Notes on a nanobody against an FMN-binding protein from Actinomycetes

The target is a pyridoxamine 5'-phosphate oxidase-related FMN-binding protein from Actinomycetes; the chain used here may be a single domain of it. The binder is a nanobody of 124 residues. Numbering runs sequentially along each chain as shown, not by an antibody scheme.

Target sequence: MTEGERDRQLQVLDVDECYRLLATEQIGRLGVNAEHYPLIFPVNFALDGTTIVIRTDTGTKLSAADHANVTFEVDQIDRGTRAGWSVLVRGLAEEVTAEHRAELVERTRASGVEPWAPGEHGHWMRLIPQQISGRRIVPGRLPPAFEPAAYP

Starting nanobody sequence: QVQLVESGGGLVQAGGSLRLSCAASRRLSSLNAVAWFRQAPGKEREFVAKILILLDYPTYGDSVKGRFTISRDNAEYLVYLQMDSLKPEDTAVYYCAAAPGGGFSPSAEEFDYWGQGTQVTVSS

In the starting design, two binder loops do most of the work. From CDR2, L55 covers a broad patch of the target made of Y19, T50, P129, Q130, Q131 and I132. Its neighbors L52 and L54 rest on T50 and on I128 and P129, and Y57 sits against V15. From CDR3, F104 lies among the target's Y19, R20, A23 and L47, while G102 shares a backbone-to-backbone hydrogen bond with G49. The surface is thus mixed: a helix carrying V15, D16 and Y19, a loop at G49 and T50, and a strand running through P129.

Every effect described here is calculated from predicted structures and judged at the modelled interface; nothing has been measured.

The first mutant is S30W, in CDR1. It is strongly disfavored by the calculation, and the template stays as it is. S30 has no steady contact with the target, so the swap trades a small polar side chain for a large aromatic one where little was happening. The mutant does not settle into a placement that can be trusted, and the contacts do not say why.

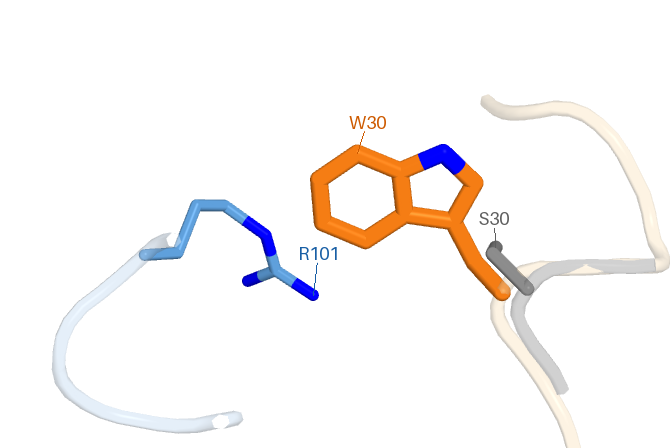
Close-up of S30W laid onto the earlier design's pose, with the old side chain in gray, the new one in orange and the target's R101 in blue. The close-ups each come from a single predicted structure, whose polar contacts are dashed; the discussion ignores those that don't recur across predictions.

Next comes G102P, in CDR3. The mutant ranks lower than the template, which is kept. G102 meets the target through its backbone, bonding to the backbone of G49, and no dependable pose comes back once proline is there. Proline is stiff and lacks the backbone N–H of other residues, so it may suit this close backbone pairing poorly.

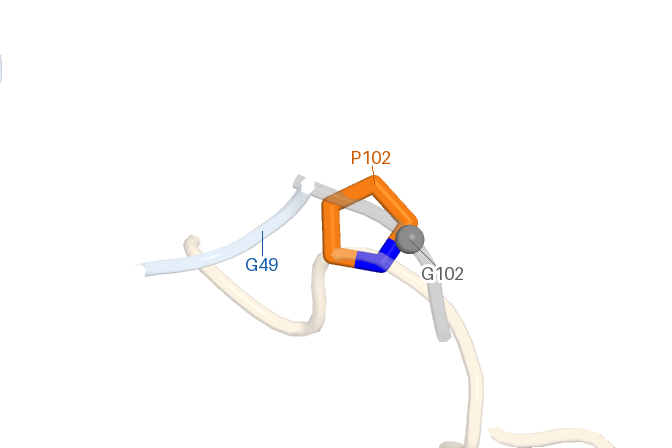
Close-up of G102P laid onto the earlier design's pose, with the target's G49.

Y57A trims a CDR2 tyrosine to a methyl group. Predicted affinity is far lower, and the template is unchanged. Y57 rests on the target's V15, a nonpolar helix residue, and the model of the mutant offers no reliable replacement for that contact. Alanine is probably too small to cover V15.

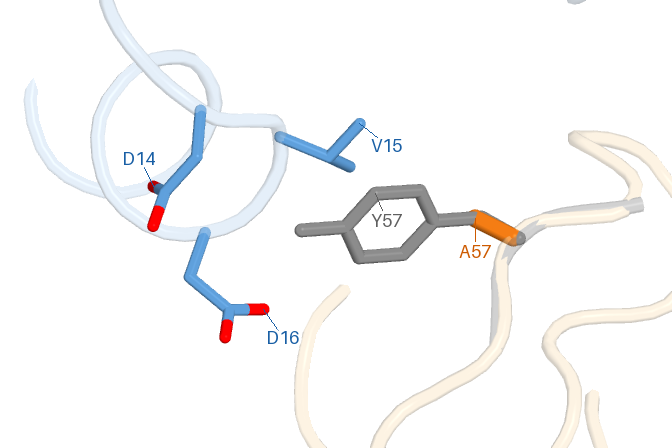
Close-up of Y57A laid onto the earlier design's pose, with the target's D14, V15 and D16.

F104L swaps the CDR3 phenylalanine for leucine, still greasy but without the ring. It is predicted to destabilize the complex by a large margin, and the template stands. F104 reaches Y19, R20, A23 and L47 on the target; with leucine the binder's placement becomes uncertain. The flat aromatic face may matter here, beside the aromatic Y19, more than greasiness alone.

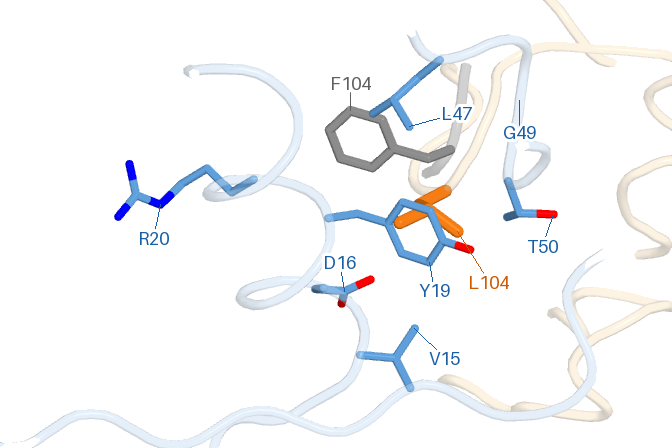
Close-up of F104L laid onto the earlier design's pose, with the target's V15, D16, Y19, R20, L47, G49 and T50.

The double mutant L54A/L55V shortens two neighboring CDR2 side chains. It ranks lower, and neither swap is kept. L54 had covered I128 and P129, and L55 the wide patch from Y19 to I132; the model holds neither set with any confidence. Lost nonpolar bulk is a likely reason, but the pair cannot show which swap costs more.

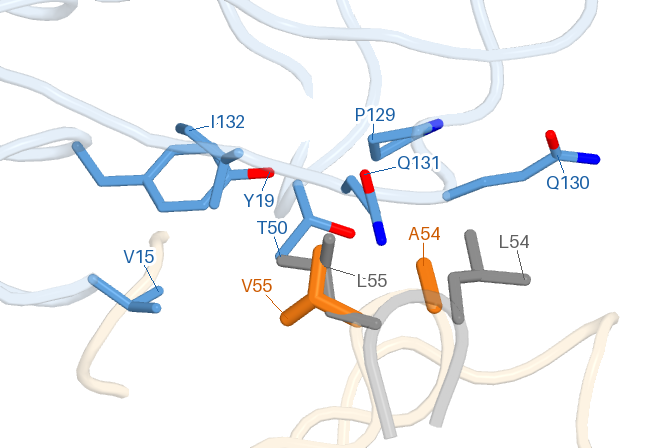
Close-up of L54A/L55V, with the target's V15, Y19, T50, P129, Q130, Q131 and I132.

Y57R returns to the tyrosine above V15, this time with a long, charged side chain. The calculation disfavors it heavily, and the template does not move. Arginine has the size that alanine lacks, yet the contact with V15 is again not recovered in any pose worth trusting. A positive charge is probably a poor partner for a nonpolar valine, so both size and character seem to count.

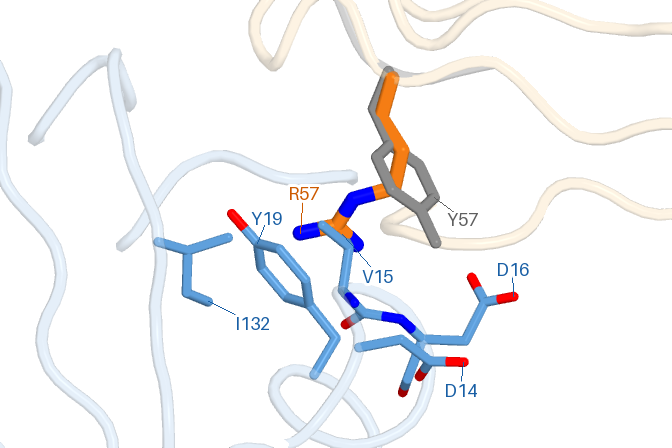
Close-up of Y57R laid onto the earlier design's pose, with the target's D14, V15, D16, Y19 and I132.

S105A removes a hydroxyl from CDR3, next to F104. This mutant is favored by the calculation and becomes the template. S105 had only grazed the target's D16, and A105 makes no steady contact. Around it the modelled interface shifts: K50 gains a salt bridge with D16 and F104 now touches G49, while L54 leaves I128, F104 leaves R20, and the G102 bond to G49 disappears. The new pairing of opposite charges may outweigh those losses, though the swap itself does not explain the shift.

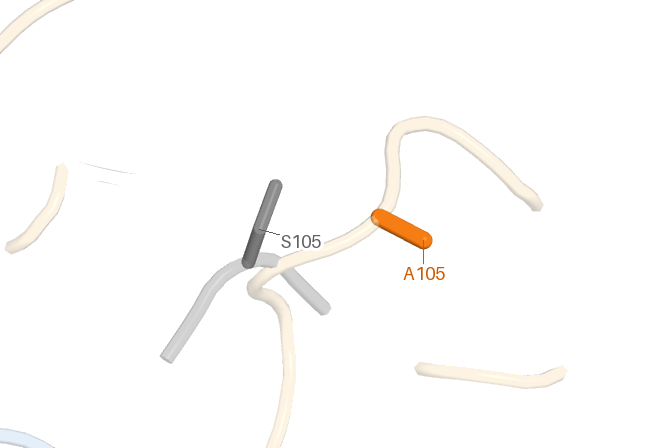
Close-up of S105A, with the old binder laid onto the new pose and no target residue near enough to be drawn.

S30W/G101R puts a tryptophan in CDR1 and an arginine in CDR3. The pair is predicted to stabilize the complex, and both swaps enter the template. Before, S30 offered R107 a hydrogen bond from its backbone, and G101 hardly met G49. Now W30 keeps that backbone bond and lies against E103 and R107, R101 forms a salt bridge with D48, and the binder's R26 forms one with E103. R101 also sits near R107, a like charge that should count against it. Opposite charges at D48 and E103 plausibly help, but the two swaps came together, so neither earns the credit alone. S30W by itself fared badly, though in an earlier template that still had S105.

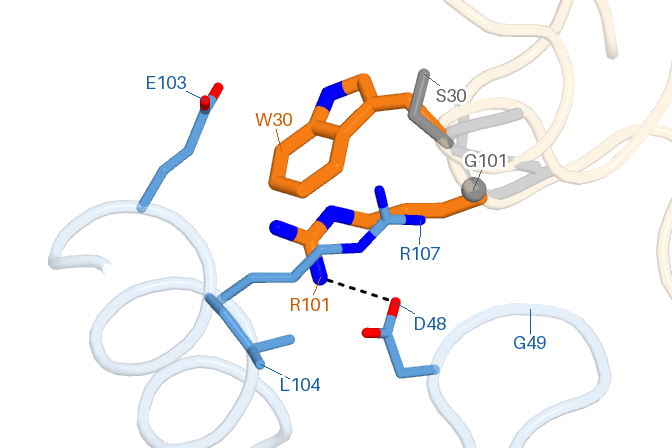
Close-up of S30W/G101R, with the target's D48, G49, E103, L104 and R107.

L52N replaces a CDR2 leucine with a polar side chain of similar size. Predicted affinity is much lower, and the template is retained. L52 only brushes V15, D16 and T50 in the current template, yet with asparagine the pose is no longer reliable. The change from nonpolar to polar is the likeliest fault, although such light contacts hardly account for so large a drop.

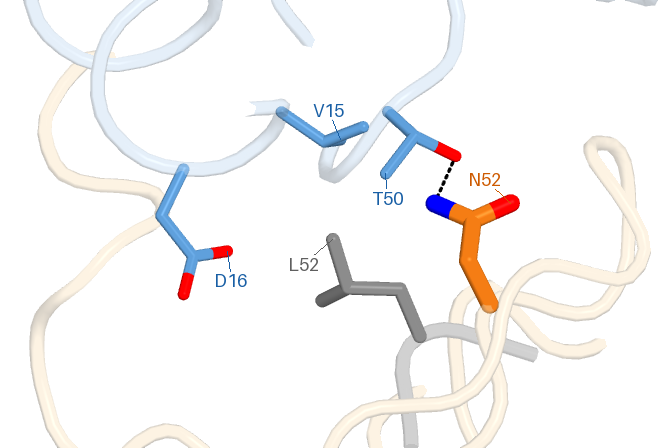
Close-up of L52N, with the target's V15, D16 and T50.

N32F is a CDR1 swap from a small polar residue to a bulky aromatic one. The mutant ranks far lower, and N32 stays. The asparagine side chain lies on G49 and hydrogen-bonds to the backbone of T50. Phenylalanine has no side-chain group able to make that bond, and the model finds no trustworthy arrangement for it.

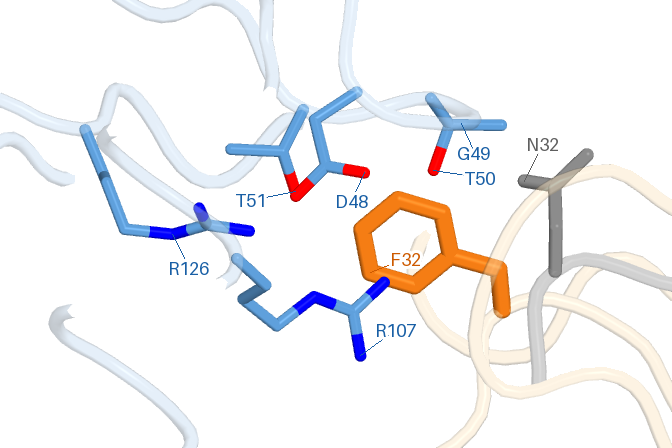
Close-up of N32F, with the target's D48, G49, T50, T51, R107 and R126.

L55T tests the central CDR2 leucine with a smaller side chain bearing a hydroxyl. It is strongly disfavored, and the template keeps its leucine. L55 covers Y19, T50, P129 and Q130, and none of this is held dependably by threonine. Less nonpolar surface is the probable cost.

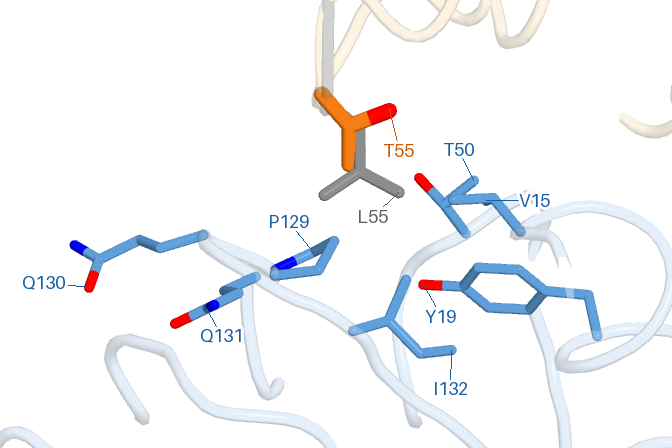
Close-up of L55T laid onto the earlier design's pose, with the target's V15, Y19, T50, P129, Q130, Q131 and I132.

F111Y adds a hydroxyl to an aromatic residue late in CDR3. The mutant ranks higher and is taken as the template. Neither F111 nor Y111 has a steady contact with the target. Elsewhere W30 gains a hydrogen bond to E103, while W30 and R101 both lose their packing against R107. That is a mixed exchange, and the contacts do not clearly explain the gain.

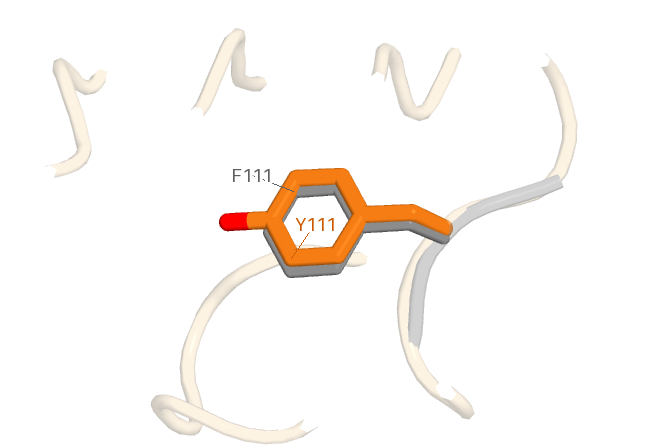
Close-up of F111Y, with no target residue near enough to be drawn.

F104L is tried again, now in the changed surroundings. Predicted affinity is lower, and phenylalanine remains in the template. This time the pose can be read: F104 touches Y19, G49 and T50, whereas L104 keeps only Y19. N32 gains a hydrogen bond to T50, but W30 loses its bond to E103. Leucine's smaller, ringless side chain probably covers too little of the loop at G49 and T50.

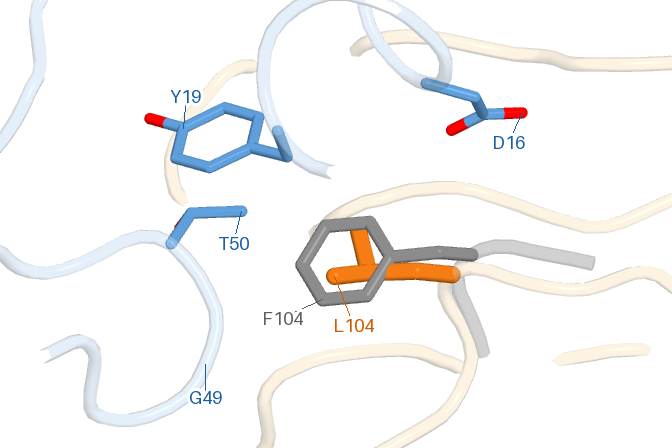
Close-up of F104L in the later template, with the target's D16, Y19, G49 and T50.

N32I/F104S changes CDR1 and CDR3 together. The pair is predicted to destabilize the complex severely, and the template is left alone. Isoleucine cannot make N32's side-chain hydrogen bond to the T50 backbone, and serine lacks the bulk with which F104 covers Y19, G49 and T50. Either loss could matter; the combined result does not separate them.

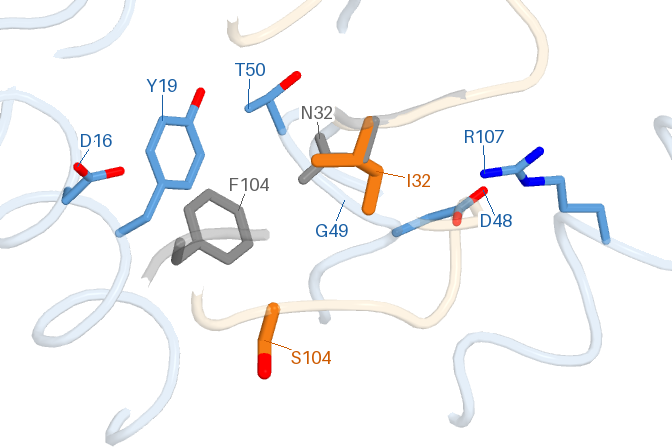
Close-up of N32I/F104S laid onto the earlier design's pose, with the target's D16, Y19, D48, G49, T50 and R107.

L55S puts a small polar side chain at the CDR2 center. The calculation disfavors it by a wide margin, and L55 is kept. The leucine spans Y19, T50, P129, Q130 and Q131, and serine probably offers too little nonpolar surface to do the same; its modelled placement is not dependable.

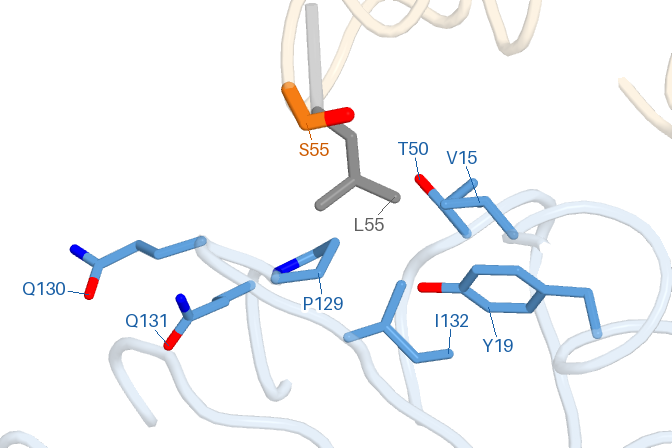
Close-up of L55S laid onto the earlier design's pose, with the target's V15, Y19, T50, P129, Q130, Q131 and I132.

The best design overall is therefore the template carrying S30W, G101R, S105A and F111Y. It ranks far higher than the starting design, and its predicted interface is confident.

Best nanobody sequence: QVQLVESGGGLVQAGGSLRLSCAASRRLSWLNAVAWFRQAPGKEREFVAKILILLDYPTYGDSVKGRFTISRDNAEYLVYLQMDSLKPEDTAVYYCAAAPRGGFAPSAEEYDYWGQGTQVTVSS

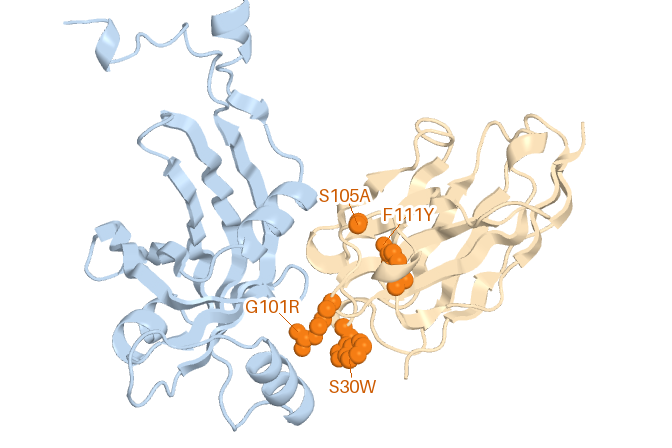
The whole complex of the best design, with the target in pale blue, the binder in pale orange and the side chains that differ from the start as orange spheres.

Taken together, the predictions favor a binder with a greasy center and charges placed around it. Position 55 wants leucine over Y19, T50 and P129; threonine and serine both fail there, and valine fails alongside L54A. Position 52 also favors leucine over asparagine. Position 57 wants tyrosine against V15, neither cut to alanine nor charged as arginine. Position 104 wants phenylalanine, with leucine a weaker substitute. Position 32 wants asparagine, whose side chain bonds to the T50 backbone; phenylalanine fails, and isoleucine fails in a pair. Proline is best avoided at 102, even though the best design does without that residue's bond to G49. Around the edge, the target's acidic D16, D48 and E103 appear to welcome the binder's K50, R101 and R26, while W30 adds contact with E103. W30 and R101 are supported only as a pair, and R101 must tolerate the nearby R107. The gains from A105 and Y111, which have no steady contact with the target, remain the least explained.